Q: The target is a TonB C-terminal domain-containing protein from Rhodanobacteraceae.

Target sequence: MQASRVFRPLLLSALVLAAPAWAQNLRKVDPEHLPQYWVMIKQSVDVDIPNSGVNLDKPGCAAISYTIGTDGVPRDLKIEKVVPPGDLGQVALSAVKNFRYGPTLANRINEPVRTYYVVPFNAPPGPDGQRQVMAPCRLTGYGTP

Starting antibody Fv, numbered sequentially along each chain: VH: QVQLTESGPGLVAPSQSLSITCTVSGFYSPFSRDHWVRQPPGKGLEWLVVITSDGSTSYNSALKSRLSISKDNSKSQVFLKMNSLQTDDTAMYYCARIFLNHYWGQGTTLTVSS VL: DIELTQSPATLSVTPGDSVSLSCRASQSVKRKLHWYQQKSHESPRLLIKYERILSSGIPSRFSGSGSGTDFTLSINSVETEDFGMYFCQQNYELILTFGGGTKLEIK

Folding the sequences together gives this model.
Amino acid sequence: MQASRVFRPLLLSALVLAAPAWAQNLRKVDPEHLPQYWVMIKQSVDVDIPNSGVNLDKPGCAAISYTIGTDGVPRDLKIEKVVPPGDLGQVALSAVKNFRYGPTLANRINEPVRTYYVVPFNAPPGPDGQRQVMAPCRLTGYGTP
Amino acid sequence: QVQLTESGPGLVAPSQSLSITCTVSGFYSPFSRDHWVRQPPGKGLEWLVVITSDGSTSYNSALKSRLSISKDNSKSQVFLKMNSLQTDDTAMYYCARIFLNHYWGQGTTLTVSS
Amino acid sequence: DIELTQSPATLSVTPGDSVSLSCRASQSVKRKLHWYQQKSHESPRLLIKYERILSSGIPSRFSGSGSGTDFTLSINSVETEDFGMYFCQQNYELILTFGGGTKLEIK
């Protein structure tokens, strides 16, 4: 009889656990696999620059994570990494908030995804320079087929 | 570093067309904008046209009917075309790549003279 | 289009003087106002970006201030290499506009 009353809190906990589970079911997609779901259709050069201006001229990168909503608009933007430490993260965040995405033909339901973008800054010339500058900002925990 | 180099014809007769190429060395940036700006002798800077990384363009309204911009990403080149040249189109022509930093080419002189 | 009005048109000074150059925008450009130096037959050289951030390699005697529509470039203790033309430029919109310039010349 008292086990049935424990079930009532467990039923509430099961409903709450189901609700947290739906909050945790957001698909994480790395930049290499993002084109399977969403294609960038607009980006803007309109950035916000902090007055401090720390390390703006240094070679570096910033990683910004965000959710692409059903409307293709980035939400819940977060600065995950900034190399070197300084204001490049805020610059990158302000740029990424202006991205717009369209769903692919395979993404018929406009499935929201969690993804990230690495913004390179002041990279040395040549293709290796850009890769070297971006490497420290690569995130783990995204992208499984 | 980003480096920009303009190349063009130098001397052109009135009524003809201009074609100038900007070659950009350095990394690609998805947020940069590529501009053409000219400066007549002894005068200020006059903005002509922009192309964004996504291919959107905007033109100086007074010159819009005579201007076009395009780019070839595989060659890292930005192109300016200008039709119906007049003697008052004589100027130094610059390309510039603008995002967080502002990079300018050395410029190329155009003289329009009969 | 956003118009930028620079004043004065010419500023005659002796090395060691401190000076201020004004740029006024026809509408707010927020902090997207930049200052260039240009010497004869040279490309524009960026001095100050985003209102007050000193560009790399620019001496600390240069500074920027203002916001919105009213901007000032200040040079503390002018040196002989500072003589030349100074332009403000905005990129608040897709279209760039430039001020008419202030000539800084030796008295």

A: All structures and binding outcomes here are computer predictions, not measurements.

Q: What comes of asparagine in place of VH Ser53, with aspartate in place of VL Glu51?

A: The pair is predicted to be harmless but no gain, so the starting design remains the incumbent. Ser53 only grazes the target's Gln43, and neither new residue makes a lasting contact.

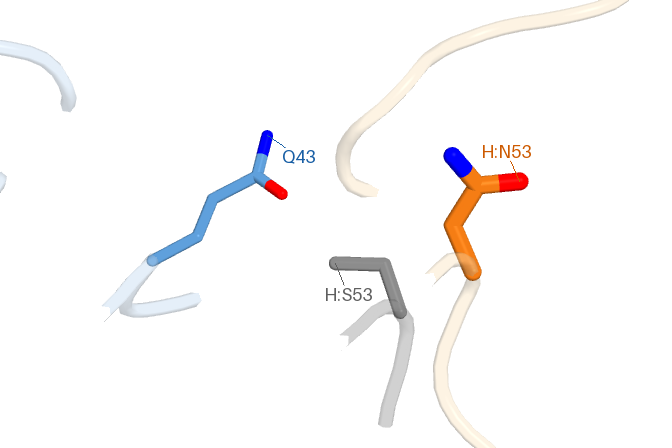
Asparagine in place of VH Ser53 near target Gln43, with the old side chain gray, the new orange and the target blue. Dashes in these pictures mark polar contacts in a single prediction; the text follows the consensus of the predictions, so the two can differ.

Q: And tryptophan in place of VH Phe99, in CDR-H3?

A: Affinity is expected to stay level, so the mutation is dropped. Both rings lie against target Val47 and Phe121. Tryptophan also reaches Val91, suggesting this hydrophobic patch has room for it.

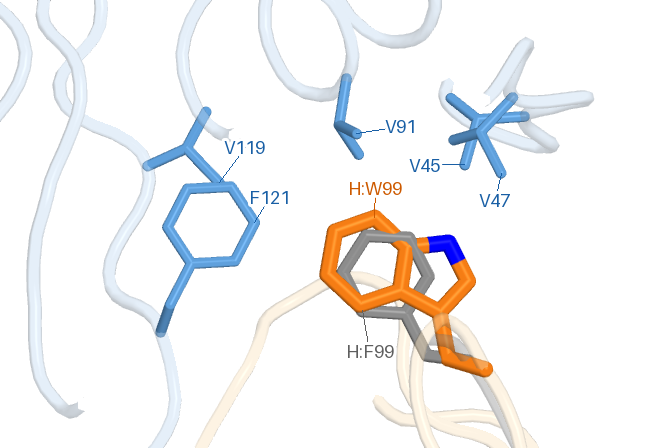
Tryptophan in place of VH Phe99, with target Val47, Val91 and Phe121.

Q: What about tyrosine in place of both VH Pro30 and VH Asn101, and histidine in place of VL Tyr50?

A: This set is predicted to be harmful. Tyr30 still meets target Tyr117, and Tyr101 trades a hydrogen bond to Asn122 for one to Leu56's backbone. The smaller His50 keeps target Ile49 but loses Val47, one possible cost.

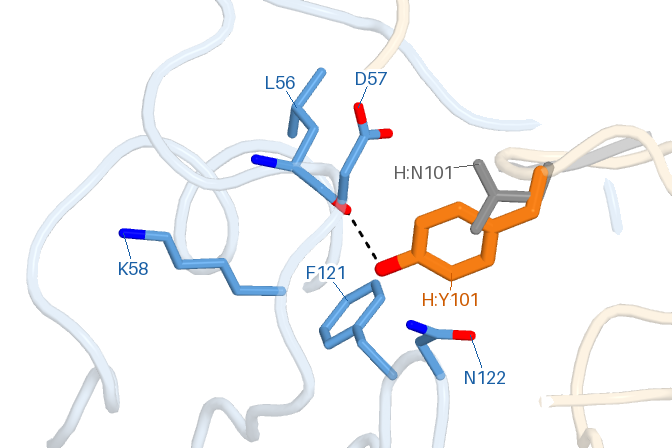
Tyrosine in place of VH Asn101, with target Leu56 and Asn122.

Q: Next, in VH, threonine in place of Tyr28, lysine in place of Arg33 and alanine in place of Ser58?

A: These are expected to enhance affinity, and the design becomes the incumbent. Tyr28 has a backbone hydrogen bond with target Gln130, whereas Thr28 pairs backbone to backbone with Asn122 and Ala123. Lys33 loosens the contact with target Val45, and position 58 stays clear. The pairing may explain the gain, though no mutation is isolated.

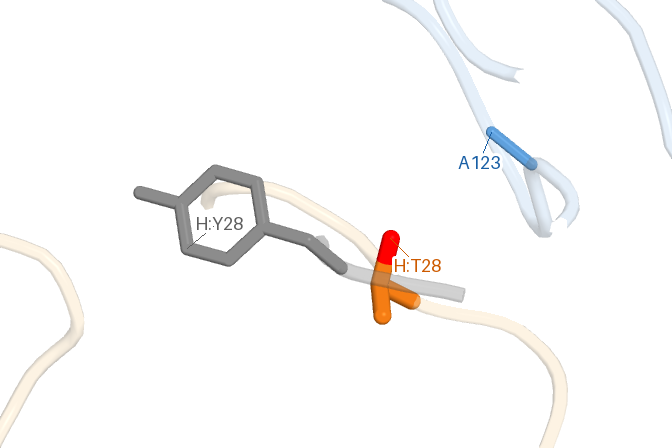
Threonine in place of VH Tyr28 near target Ala123, with the old binder overlaid on the new pose.

Q: How does VH fare with tyrosine in place of Thr28, serine in place of Asp54 and threonine in place of Phe99?

A: The round is expected to reduce affinity. Tyr28 pairs with target Ala123 but not Asn122, and Ser54 loses a faint touch on Gln43. Thr99, probably too short, gives up target Val47 and Phe121.

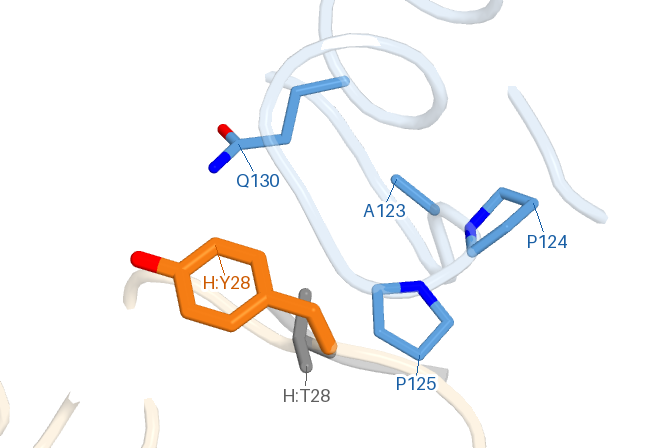
Tyrosine in place of VH Thr28, with target Ala123 and Gln130.

Q: Consider serine in place of VH Gly26, isoleucine in place of VH Phe31 and aspartate in place of VL Tyr50.

A: Together they are predicted to be very harmful. No reliable complex emerges, so the new contacts are unknown. In the incumbent, Gly26 skims target Ala123 and Pro125, Phe31 nestles among Gln43, Ala95, Phe99 and Val119, and Tyr50 covers Ile49. Removing both rings from largely nonpolar sites is a plausible cause.

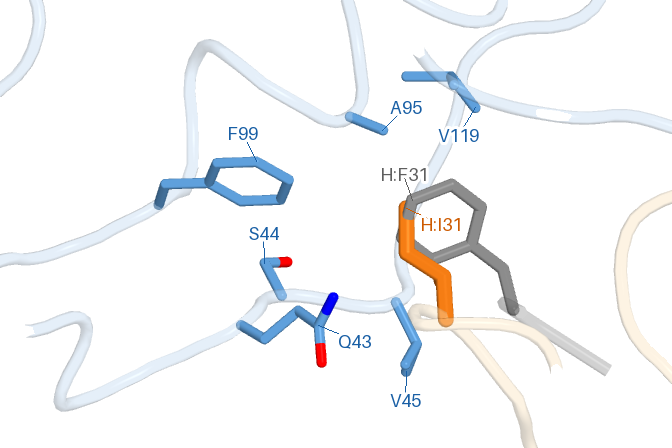
Isoleucine in place of VH Phe31, with target Ala95, Phe99 and Val119.

Q: What does methionine in place of VH Pro30 do?

A: It is predicted to be helpful and joins the incumbent. Proline rests on target Pro120, while methionine reaches Tyr117. Its long, flexible side chain probably fits well against that aromatic ring.

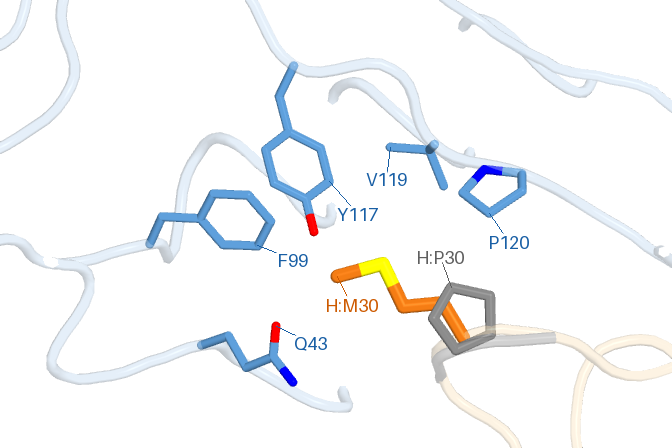
Methionine in place of VH Pro30, with target Tyr117 and Pro120.

Q: And serine in place of both VH Thr28 and VL Arg52?

A: The model expects reduced affinity. Ser28 loses the backbone pairing with target Asn122 and Ala123, and Ser52 hardly reaches Asn51, which arginine lies against. Threonine's branched side chain may help hold CDR-H1 in shape for pairing.

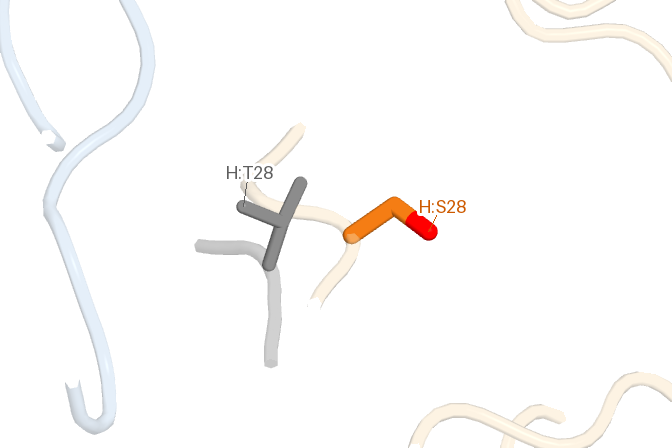
Serine in place of VH Thr28, with the old binder overlaid on the new pose and no target residue close enough to draw.

Q: In CDR-H3, what about proline in place of VH Leu100 and lysine in place of VH Asn101?

A: Predicted affinity falls sharply. Leucine fills a hydrophobic site formed by target Ile49, Leu56, Val91 and Phe121, of which proline keeps only Leu56. Lys101 turns a hydrogen bond with target Asp57 into a salt bridge, apparently too little compensation.

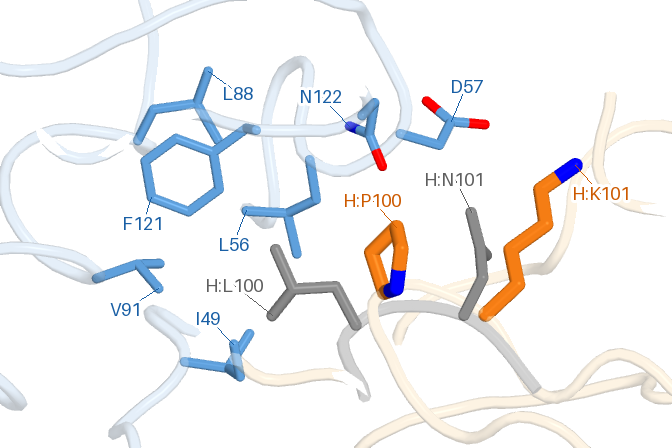
Proline in place of VH Leu100 and lysine in place of VH Asn101, with target Leu56, Asp57 and Phe121.

Q: In CDR-H1, asparagine in place of VH Ser29 and aspartate in place of VH Ser32?

A: Enhanced affinity is expected, and both enter the incumbent. Asn29 keeps serine's hydrogen bond to the backbone of target Asn122, adds another to that residue and leans on Phe121. Position 32 has no stable contact either way, so Asn29 seems the likelier contributor.

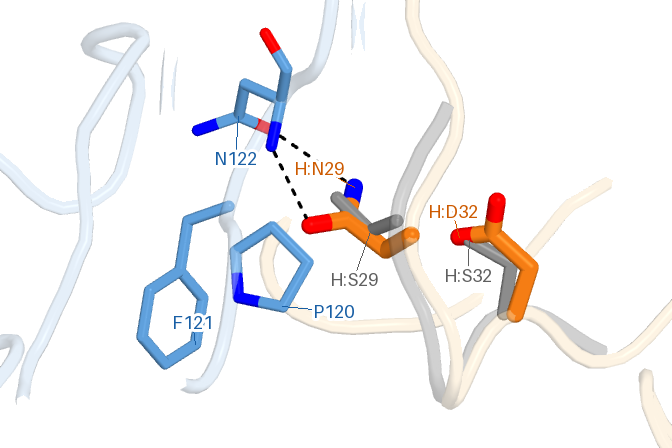
Asparagine in place of VH Ser29 and aspartate in place of VH Ser32, with target Phe121 and Asn122.

Q: What follows from isoleucine in place of VH Lys33, histidine in place of VL Arg31 and asparagine in place of VL Arg52?

A: The combination is predicted to be very harmful. Ile33 still touches target Val45, but its side chain cannot make the hydrogen bond lysine now gives that backbone. His31 loses arginine's bonds to target Asn51 and the Ile49 backbone, while Asn52 stays against Asn51. The missing bonds probably matter most.

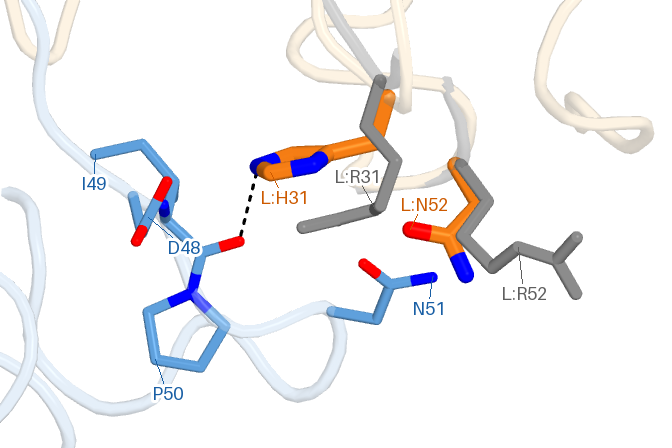
Histidine in place of VL Arg31 and asparagine in place of VL Arg52, with target Ile49 and Asn51.

Q: Within VH, serine in place of Thr28, aspartate in place of Asn29 and arginine in place of Lys33?

A: These are expected to reduce affinity greatly. The pose shifts, with Ser28 losing target Ala123 and Asp29 losing Phe121 and Asn122. Unlike asparagine, aspartate's side chain cannot donate a hydrogen bond, which may contribute. Arg33 preserves lysine's hold on target Val45.

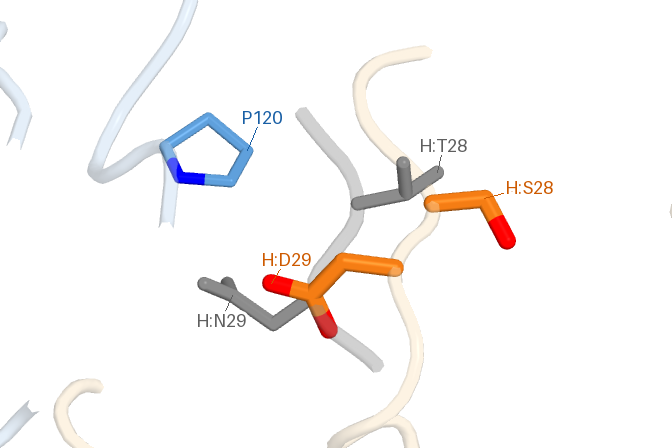
Serine in place of VH Thr28 and aspartate in place of VH Asn29 near target Pro120, with the old binder overlaid on the new pose.

Q: In VL, histidine in place of Lys32 and leucine in place of Ile53?

A: The predictions find this harmless, without displacing the incumbent. His32 replaces a salt bridge to target Asp46 with a hydrogen bond and keeps the bond to Val47's backbone, so the charge seems dispensable. Leu53 retains target Asn51 and Gly53 but loses Ile49.

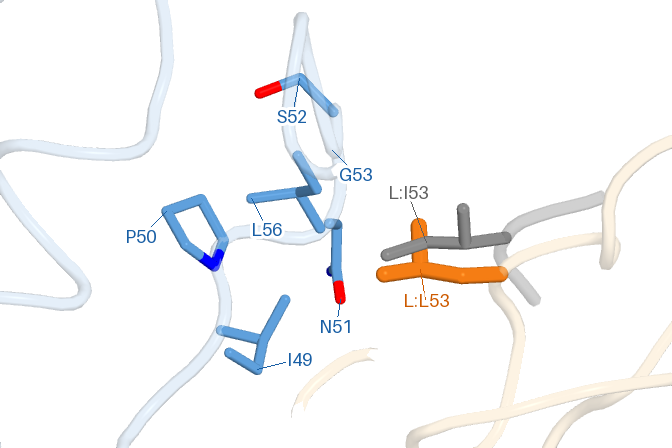
Leucine in place of VL Ile53, with target Ile49, Asn51 and Gly53.

Q: In VH, glycine in place of Lys33, tryptophan in place of Phe99 and aspartate in place of Asn101?

A: A harmful effect is predicted. Glycine abandons target Val45, although Trp99 takes up a bond to that backbone and keeps Val47 and Phe121. Asp101, like asparagine, brushes target Asp57, now with a matching charge. Tryptophan alone is neutral in the starting design, so suspicion falls on the other mutations.

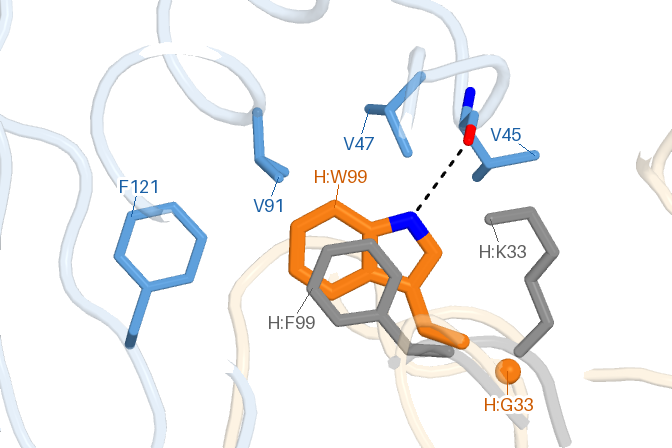
Tryptophan in place of VH Phe99 and glycine in place of VH Lys33, with target Val45, Val47 and Phe121.

Q: How about tyrosine in place of VH Phe99 and tryptophan in place of VL Tyr50?

A: This pair is expected to reduce affinity. Tyr99 gains hydrogen bonds to target Asp46 and Val47's backbone but loses Phe121, while Trp50 adds Val47 to its Ile49 contact. The new contacts may not repay the lost aromatic one.

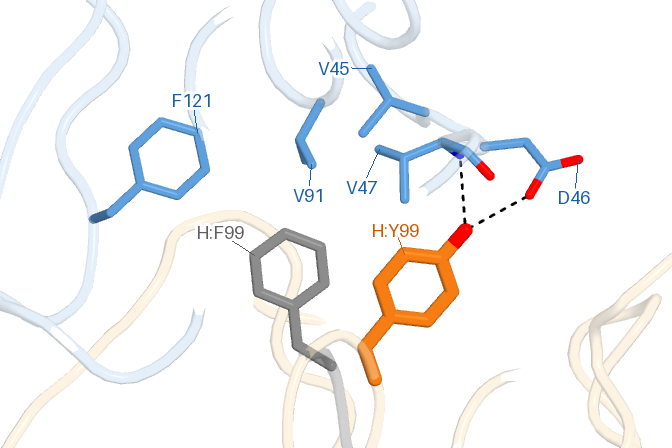
Tyrosine in place of VH Phe99, with target Asp46, Val47 and Phe121.

Q: And histidine in place of VH Phe99, leucine in place of VL Arg31 and tryptophan in place of VL Tyr50?

A: These mutations are predicted to be harmful. His99 leaves target Val47 and Phe121, and nonpolar Leu31 forfeits the hydrogen bonds to Ile49 and Asn51. Trp50 again adds target Val47, seemingly not enough.

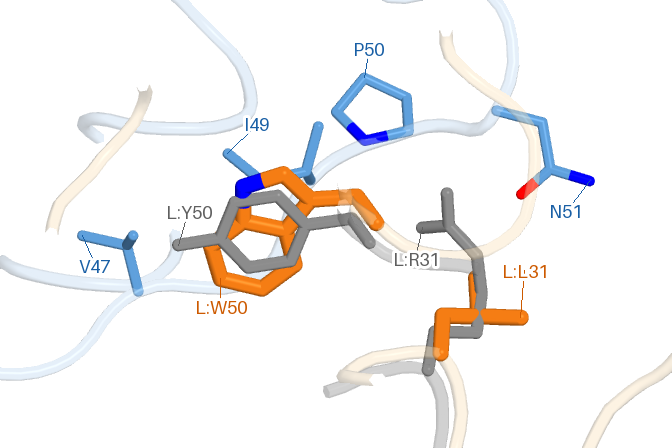
Leucine in place of VL Arg31 and tryptophan in place of VL Tyr50, with target Val47, Ile49 and Asn51.

Q: Which design is best overall?

A: The incumbent, carrying VH Thr28, Asn29, Met30, Asp32, Lys33 and Ala58 with VL unchanged. Its interface is confidently modelled, and its predicted affinity is far above the starting design's.

Its sequence: VH: QVQLTESGPGLVAPSQSLSITCTVSGFTNMFDKDHWVRQPPGKGLEWLVVITSDGSTAYNSALKSRLSISKDNSKSQVFLKMNSLQTDDTAMYYCARIFLNHYWGQGTTLTVSS VL: DIELTQSPATLSVTPGDSVSLSCRASQSVKRKLHWYQQKSHESPRLLIKYERILSSGIPSRFSGSGSGTDFTLSINSVETEDFGMYFCQQNYELILTFGGGTKLEIK

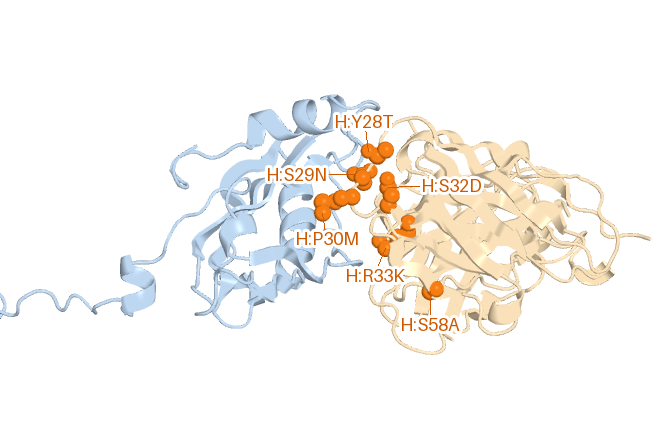
The whole final complex, with the target pale blue, the binder pale orange and side chains that differ from the start as orange spheres.

Q: What does this target want from a binder?

A: The predictions favor a CDR-H1 that follows target residues 121 to 124, with VH Phe27 packing, Thr28 pairing backbones and Asn29 hydrogen bonding. They favor sizeable hydrophobic side chains at VH 30, 31, 99 and 100: methionine on target Tyr117, phenylalanine by Ala95 and Phe99, phenylalanine or tryptophan across Val47 and Phe121, and leucine between Leu56 and Val91.

Target residues 45 to 51 appear to want hydrogen-bond donors at VH 33, VL 31 and VL 32, with VL Tyr50 covering Ile49. Judging from combined mutations, the changes to avoid are serine at VH 28, aspartate at VH 29, small or polar residues at VH 99, proline at VH 100, and loss of the long donors VH Lys33 and VL Arg31.